A nanobody against a bacterial CdiI immunity protein

The target was a bacterial CdiI immunity protein domain-containing protein, possibly just one domain of it: MGLLYPTMRRELFEYLEWLSRAPSPSSEKDQEMVDHVVHFFFDDTGLADDPLRAVGAFLYDRQEAVAVARVVAEIDQILLRYGTERPNRFYLQAPEWAELTRLAGDTYRRLVTSDTALEES

The starting binder was a nanobody of 117 residues: QVQLQESGGGLVQPGGSLRLSCAASGSDSKFYIMGWYRQAPGKQRELVAAITSSGITLYADSVKGRFTISRDNAKNTVYLQMNSLKPEDTAVYYCTATILSTLRLYWGQGTQVTVSS

The predicted pose of the binder on its target:
């Protein structure tokens, strides 16, 4: 079963994997990734508007879209709580970032499970 | 150039209501978080309420249950319905908006809300 935008799915994997790792707040590379993550979910893909629109494009089903929506909602809540103009290391140090890490890990594993199931069929 | 135009401030008696509006314009990029801050004389500016483009809201504890934030994404306009107003709500209210592409925060010029007998 082919998705319309497999490159976008690979990018989603990369962002979810990065989000799922413990952050290094002093790392300039990790600080830059905060901006890239926001732009990917909120600007480039439209996932923040409606992840269900990605079903068939780079998500397989509603369950994947719901998982992505939870990641987006946590990013929304962090930016809403602290505002958008803090230094990026601030967000990486925020207590709420741990929940984002957990949600991203859960979502990453769901996407891997979907890909593995389709390859075996 | 981003412009934020507030309206709806004024003088009201305790227990009364006001509705603030703020229209944002001047950006090709989407407005992400829109909100309201306030500043009373001699006090620091504080967040009152904010709302993301997806509709997630945050309120200061002092206004929960009395104030309601909403937005119309098609008009780039944010609203603050203020009910059960108290003298301690007296302040200049500032509209804010962020631009999604840069995440920079922009401020309106403010509108006075005065709650007094």
């Amino acid at each position: 079963m082919g998705l319309l935008y497999p490159t976008m799915r690979r990018e989603l994997f990369e962002y979810l994997e990065w989000l799922s790792r413990a952050p290094s707040p002093s790392s300039e590379k990790d600080q830059e990734m905060v901006d890239h993550v926001v732009h990917f979910f909120f600007d480039d893909t439209g996932l923040a508007d409606d992840p269900l629109r990605a079903v068939g494009a780079f998500l397989y089903d509603r369950q994947e879209a719901v998982a992505v929506a939870r990641v987006v909602a946590e990013i929304d809540q962090i930016l809403l709580r602290y505002g958008t103009e803090r230094p990026n290391r601030f967000y990486l140090q925020a207590p709420e970032w741990a929940e984002l890490t957990r949600l991203a890990g859960d979502t990453y594993r769901r996407l891997v499970t979907s890909d593995t199931a389709l390859e075996e069929s | 150039q981003v412009q934020l135009q507030e309206s709806g401030g004024g003088l009201v008696q305790p227990g009364g209501s006001l509705r603030l509006s703020c229209a944002a314009s001047g950006s090709d990029s989407k407005f992400y978080i829109m909100g309201w801050y306030r500043q009373a004389p001699g006090k620091q500016r504080e967040l009152v309420a904010a709302i993301t483009s997806s509709g997630i809201t945050l309120y200061a504890d002092s206004v929960k249950g009395r104030f309601t934030i909403s937005r119309d994404n098609a008009k780039n306009t944010v609203y603050l319905q203020m009910n059960s107003l108290k003298p301690e709500d007296t302040a200049v209210y500032y509209c804010t908006a962020t631009i999604l592409s840069t995440l920079r925060l922009y401020w309106g010029q403010g509108t006075q809300v005065t709650v007094s007998s």

Residues are numbered sequentially along each chain, with no antibody numbering scheme. Every structure and outcome here came from a prediction model, and nothing was measured in an assay.

The site on the target combined helical residues, including V38, F42, D43 and the stretch around D76 to L80, with loop residues such as D49, T84 and E85. From the binder's CDR1, K30 formed a salt bridge with target D49, while Y32 and I33 lay against target L79. CDR2 gathered around target D76 and L80, and CDR3 reached from target F42 across to E85. Each variant was built on the best design so far, the incumbent, and compared with it.

Variant 1. Here S54→P/L100→V lowered predicted binding sharply. In CDR2, S54 had hydrogen-bonded to target D76, and in CDR3, L100 had rested on target F42 and D43. Proline has no hydrogen bond donor and valine has a shorter reach, so either swap could have hurt. The model could not place the variant reliably, and the starting design stayed.

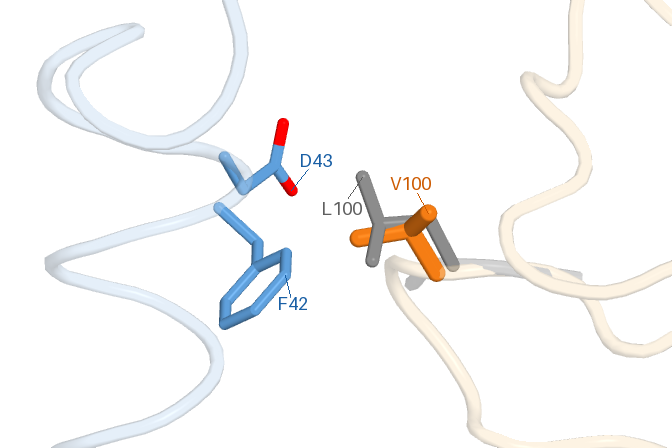
L100→V beside target F42 and D43, laid onto the earlier pose, with the old side chain gray, the new one orange and target residues blue. Dashes in these pictures mark polar contacts in a single prediction; the text follows the consensus of the predictions, so the two can differ.

Variant 2. Following I56→L/T98→S, the modelled complex was much less stable. I56 in CDR2 had packed against target D76 and L80, and T98 in CDR3 against target T84. Both swaps looked conservative, but each removed a branch next to the backbone, which may have altered the fit. With no trustworthy pose, the cause remained open.

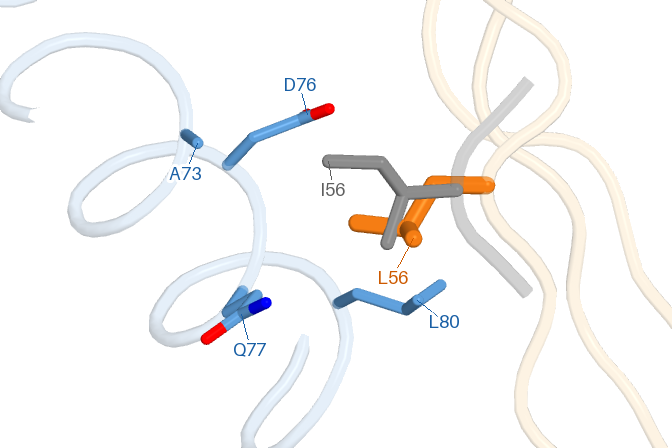
I56→L with target A73, D76, Q77 and L80.

Variant 3. We come to S54→G/T57→S/R104→G/L105→Y, for which the prediction was strongly unfavorable. S54 lost the hydroxyl it had offered target D76, and L105, which had lain against target E85, became a bulky ring. T57 and R104 had only grazed the target. The new glycines may have loosened CDR2 and CDR3, though no dependable pose emerged to show it.

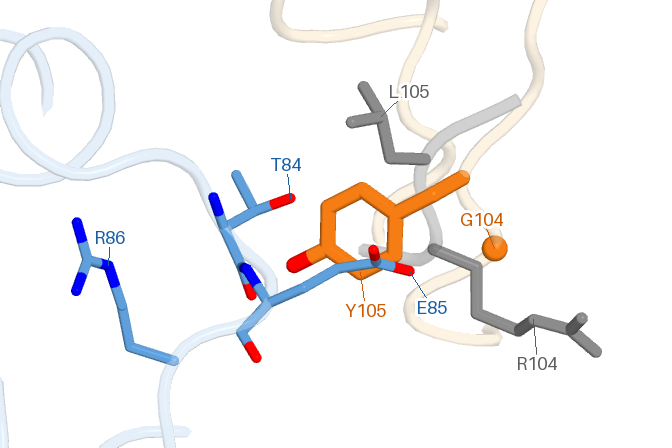
L105→Y and R104→G near target T84, E85 and R86, laid onto the earlier pose.

Variant 4. Given L103→I/L105→I, the model expected greatly diminished binding and settled on no convincing pose. L103 had packed against target V38 and T84, L105 against target E85, and their backbones had hydrogen-bonded to T84 and E85 respectively. Isoleucine is just as hydrophobic as leucine, so shape was the likelier problem, at one position or both.

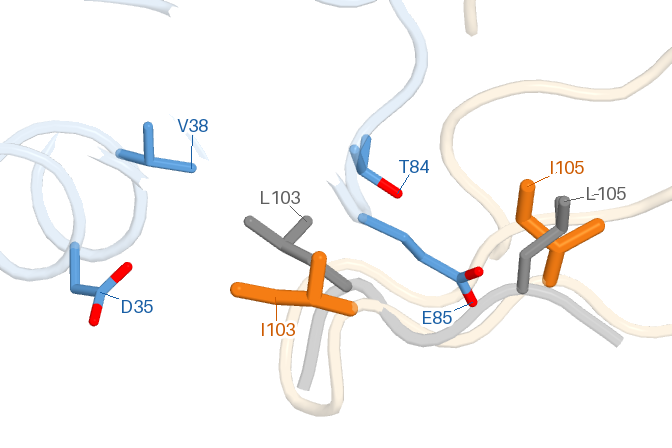
L103→I and L105→I with target D35, V38, T84 and E85.

Variant 5. With L58→N/L103→F/R104→P/L105→K included, the binder was predicted to fall far short of the incumbent. L58 in CDR2 had covered target L80, a job poorly suited to polar asparagine. A larger ring at 103 and a proline at 104 could also have disturbed the CDR3 backbone along target T84 and E85. The placement was too uncertain to tell whether the new lysine reached E85.

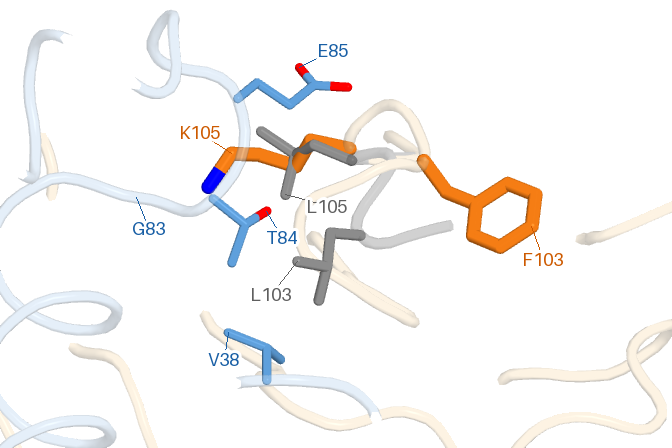
L103→F and L105→K near target V38, G83, T84 and E85, laid onto the earlier pose.

Variant 6. Per the model, Y32→L probably impaired recognition of the target severely. This CDR1 tyrosine had packed against target F42, L79 and T84 while hydrogen-bonding to D76. Leucine offered neither the ring nor the hydroxyl, and no reliable pose remained. Because the swap came alone, it showed that hydrophobic character by itself was insufficient here.

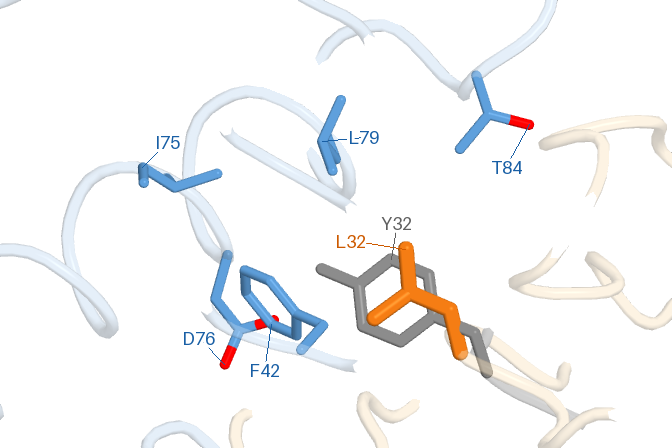
Y32→L among target F42, I75, D76, L79 and T84.

Variant 7. Here L100→Y raised predicted binding sharply. Leucine had lain on target F42 and D43, whereas tyrosine kept F42 and extended to A48 and D49. A long ring with a polar tip plausibly suited a patch that ran from an aromatic residue to an acidic one. Elsewhere, binder L103 gained target F42, while Y32 lost its packing on target T84. T52 lost its packing on target D76, and S54 its hydrogen bond to that residue, so that bond was evidently dispensable in this setting. This variant became the incumbent.

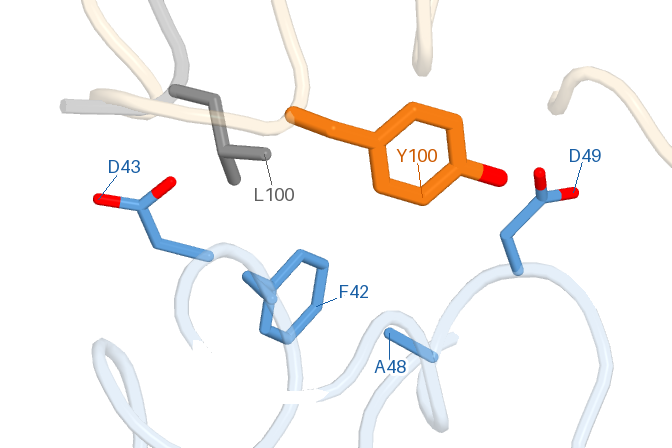
L100→Y with target F42, D43, A48 and D49.

Variant 8. Following T52→V/L105→I, the modelled complex was more stable, and both swaps were carried forward. In CDR2, T52 had been packing only on target L80, and valine reached D76 as well. Trading a hydroxyl for a methyl may have suited the neighboring leucine. I105 kept both the packing and the backbone hydrogen bond with target E85. Neither swap was isolated, but this tolerance of I105 pointed toward L103→I as the trouble in variant 4, albeit on a different background.

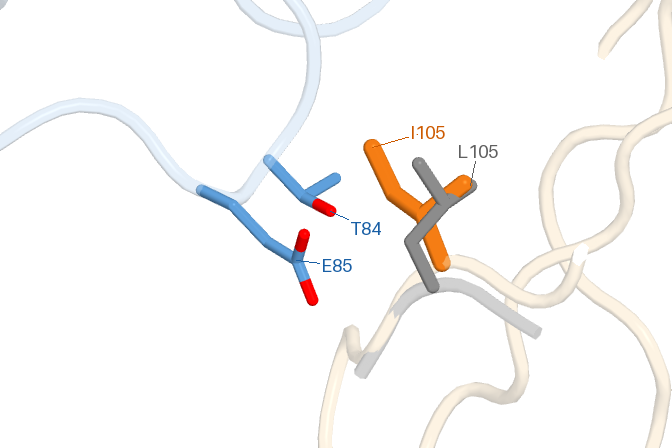
L105→I beside target T84 and E85.

Variant 9. For A50→F/I51→F/I56→R/T57→W, the predicted effect on binding was strongly unfavorable. I56 had packed on target L80, which the other three residues had only brushed. All four replacements were larger, and together they may have crowded CDR2 or distorted its fold. The model found no credible placement, and the incumbent stood.

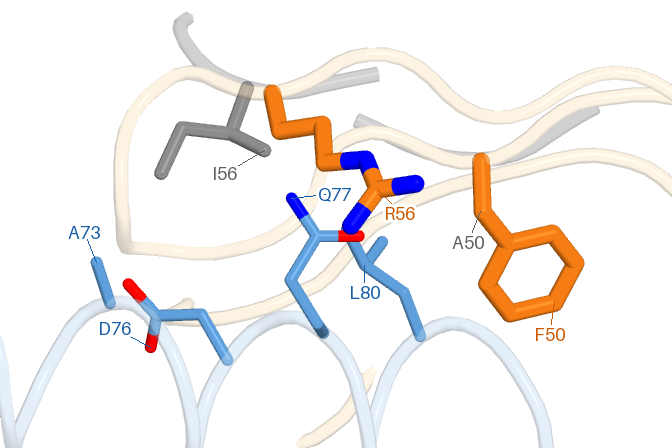
I56→R and A50→F near target A73, D76, Q77 and L80, laid onto the earlier pose.

Variant 10. Given I33→R/I105→N, the model expected greatly diminished binding, with no pose it could trust. I33 had sat against target L79 and L80, where a charged arginine would probably be costly to bury. Asparagine at 105 could in principle keep the backbone hydrogen bond to target E85, but offered less nonpolar surface for packing.

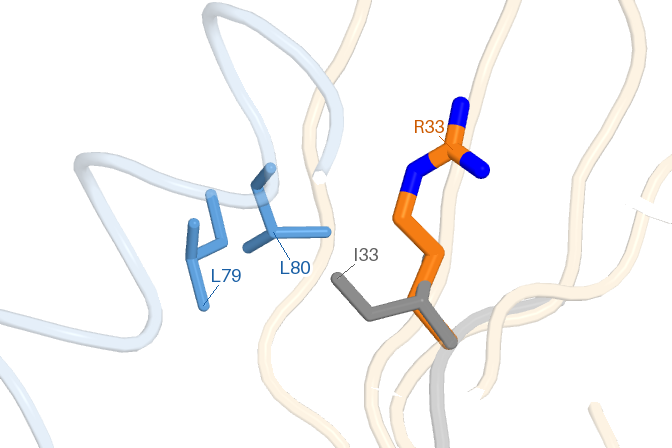
I33→R against target L79 and L80, laid onto the earlier pose.

Variant 11. Carrying Y32→N/I33→L/S54→Y/Y100→L, the binder was predicted to trail the incumbent badly, and its pose was unresolved. Both tyrosines on target F42 were gone, along with Y32's hydrogen bond to target D76 and Y100's reach to target A48 and D49. Variants 6 and 7 made those losses likely causes. Reshaping I33 and enlarging S54, by then only at the margin of target D76, may have added to the damage.

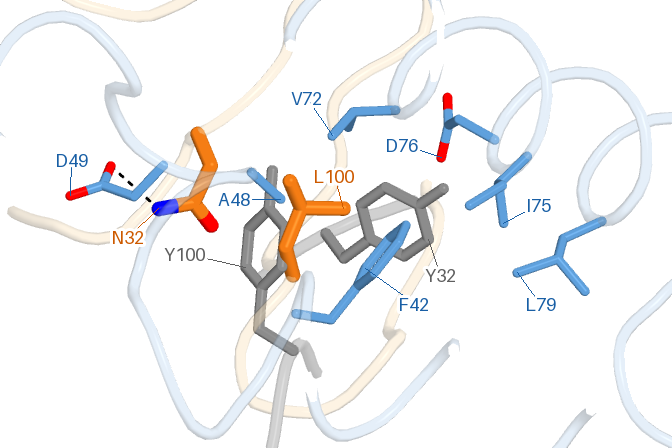
Y100→L and Y32→N with target F42, A48, D49, D76 and L79.

Variant 12. Per the model, A50→G/I56→S/T57→Y/S101→N probably enhanced recognition of the target. Position 56 gave up its packing on target L80, leaving serine in light contact with D76, Q77 and L80. Position 57, which had only skimmed target L80, now made a backbone hydrogen bond to target Q77. G50 and N101 remained peripheral. A smaller neighbor may have let the backbone at 57 approach the helix, but no single swap could be credited. All four entered the new incumbent.

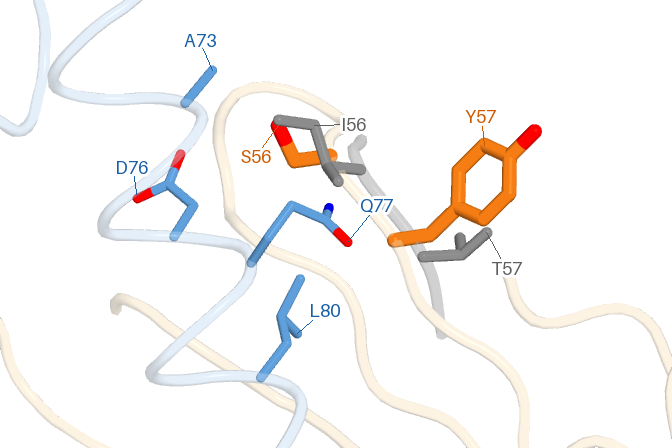
I56→S and T57→Y with target A73, D76, Q77 and L80.

Variant 13. Here I33→R/G50→R/I51→E/N101→D lowered predicted binding steeply and left no reliable pose. I33 had packed on target L79 and L80, and G50 and I51 had bordered L80, so three charges arrived around a hydrophobic patch. The aspartate at 101 might also have been repelled by target D43, which N101 had lightly touched.

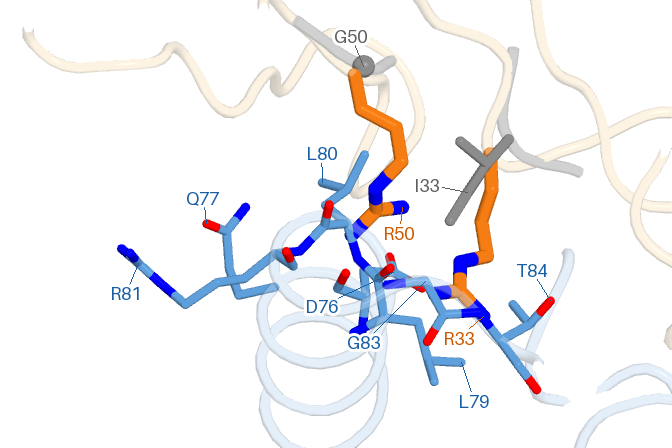
I33→R and G50→R near target D76, L79, L80 and R81, laid onto the earlier pose.

Variant 14. Following I33→F/V52→R/R104→K/I105→N, the modelled complex was far less stable. I33 and V52 had both fitted against target L80, and their replacements may have been too large, even with acidic target D76 nearby for the arginine. R104 had made little contact, while I105 had packed on target E85. Without a dependable pose, the contributions could not be separated.

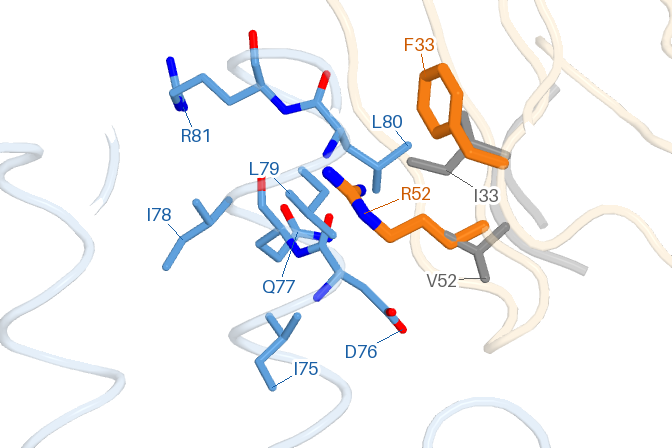
V52→R and I33→F near target D76, Q77, L79 and L80, laid onto the earlier pose.

Variant 15. The prediction for T98→S/Y100→S was strongly unfavorable. The model still placed this binder, so the changes could be followed. Position 98 only grazed target T84, before and after. Serine at 100, however, lost the packing on target F42, A48 and D49, and merely brushed F42 and D43. Binder K30 also stopped packing on target D49, and new packing between I105 and target G83 did not compensate. The missing ring was the likeliest explanation.

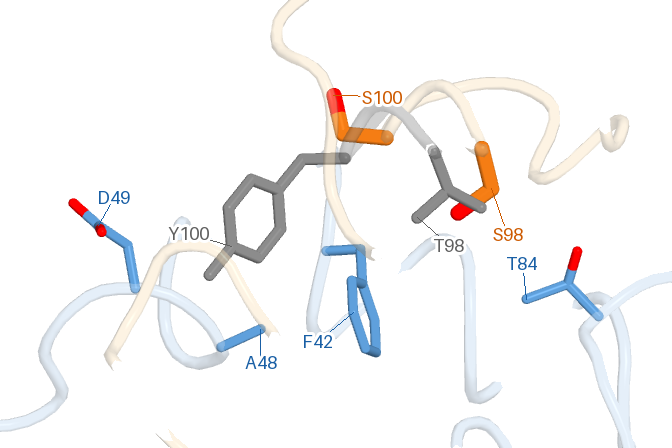
Y100→S and T98→S with target F42, A48, D49 and T84.

Variant 16. Given K30→R/Y32→F/G50→D/L103→Y, the model expected much weaker binding and offered no firm placement. Arginine kept the charge that K30 had paired with target D49, though positive target R53 also lay close. Phenylalanine lacked Y32's hydroxyl for target D76, and aspartate put a charge beside target L80. Tyrosine may also have overfilled L103's place among target V38, F42 and T84.

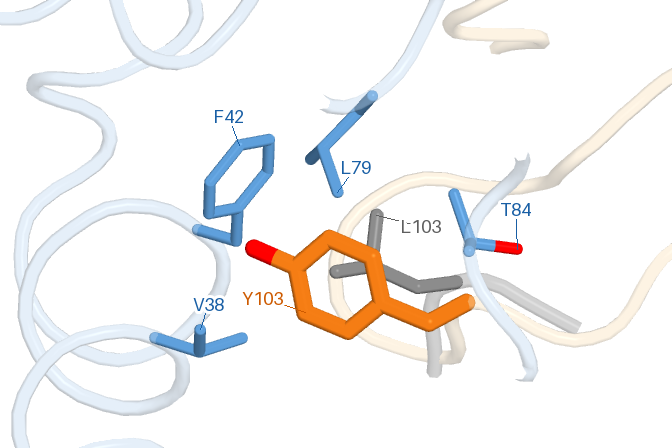
L103→Y among target V38, F42, L79 and T84, laid onto the earlier pose.

Variant 17. With Y32→L/Y100→K/L103→Y/R104→A, the binder was predicted to perform far below the incumbent. Y32, Y100 and L103 had all packed on target F42, and all were replaced at once, along with the peripheral R104. Lysine might have been drawn to target D43 or D49, but no trustworthy pose supported that. Y32→L had already been damaging alone and may have sufficed here.

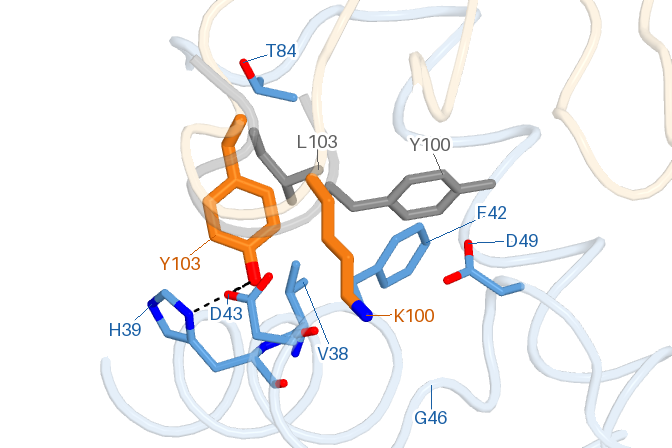
L103→Y and Y100→K with target V38, F42, D43, D49 and T84.

Variant 18. Per the model, S56→G probably left recognition of the target about the same. Serine had lightly touched target D76, Q77 and L80, and glycine still skimmed the latter two. The serine side chain apparently contributed little, and the incumbent was retained.

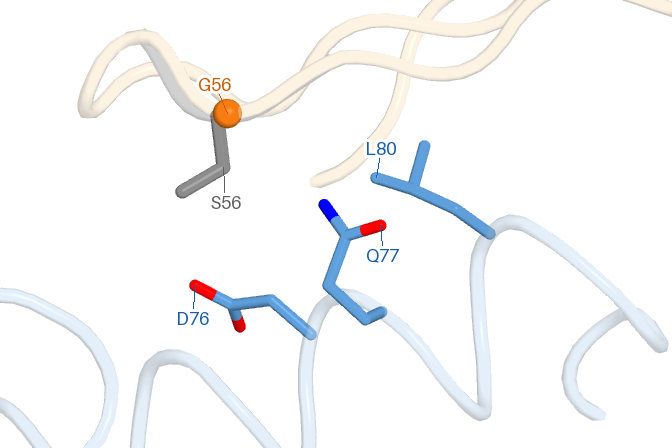
S56→G beside target D76, Q77 and L80.

The best design overall was therefore variant 12, which carried A50→G/T52→V/I56→S/T57→Y/L100→Y/S101→N/L105→I. It was predicted to bind far better than the start, with a confidently modelled interface. Its sequence was: QVQLQESGGGLVQPGGSLRLSCAASGSDSKFYIMGWYRQAPGKQRELVAGIVSSGSYLYADSVKGRFTISRDNAKNTVYLQMNSLKPEDTAVYYCTATIYNTLRIYWGQGTQVTVSS

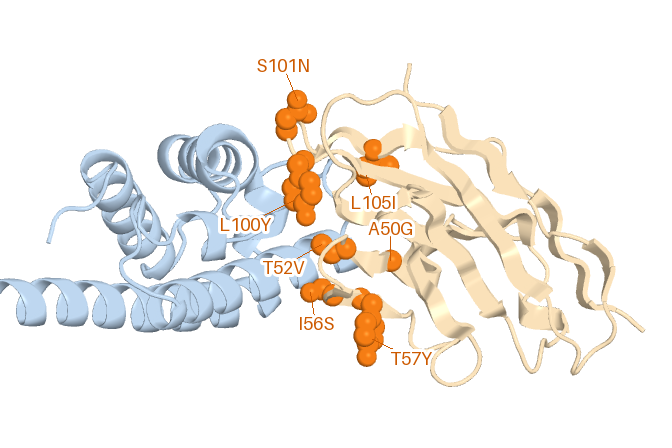
The whole final complex, with the target pale blue, the binder pale orange and the side chains that differ from the start as orange spheres.

So what did this target want from a binder? The predictions favored tyrosine at two positions, each supported by a single swap. Y32 covered target F42 and L79 and hydrogen-bonded to D76, and Y100 spanned target F42, A48 and D49. Alongside them, K30 supplied a positive charge for target D49.

The remaining preferences rested mostly on combined swaps and were less certain. The predictions favored aliphatic side chains around target L79 and L80, as in I33, V52 and L58. They allowed a small residue at 56 next to Y57, whose backbone bonded to target Q77. In CDR3 they favored leucine at 103 against target V38, F42 and T84, and accepted leucine or isoleucine at 105, with backbone hydrogen bonds to target T84 and E85.

The changes to avoid, as predicted, were losing either key tyrosine, placing charges or several bulky residues together around target L80, and reshaping L103. Although the site held several acidic residues, no variant that added a positive charge improved predicted binding.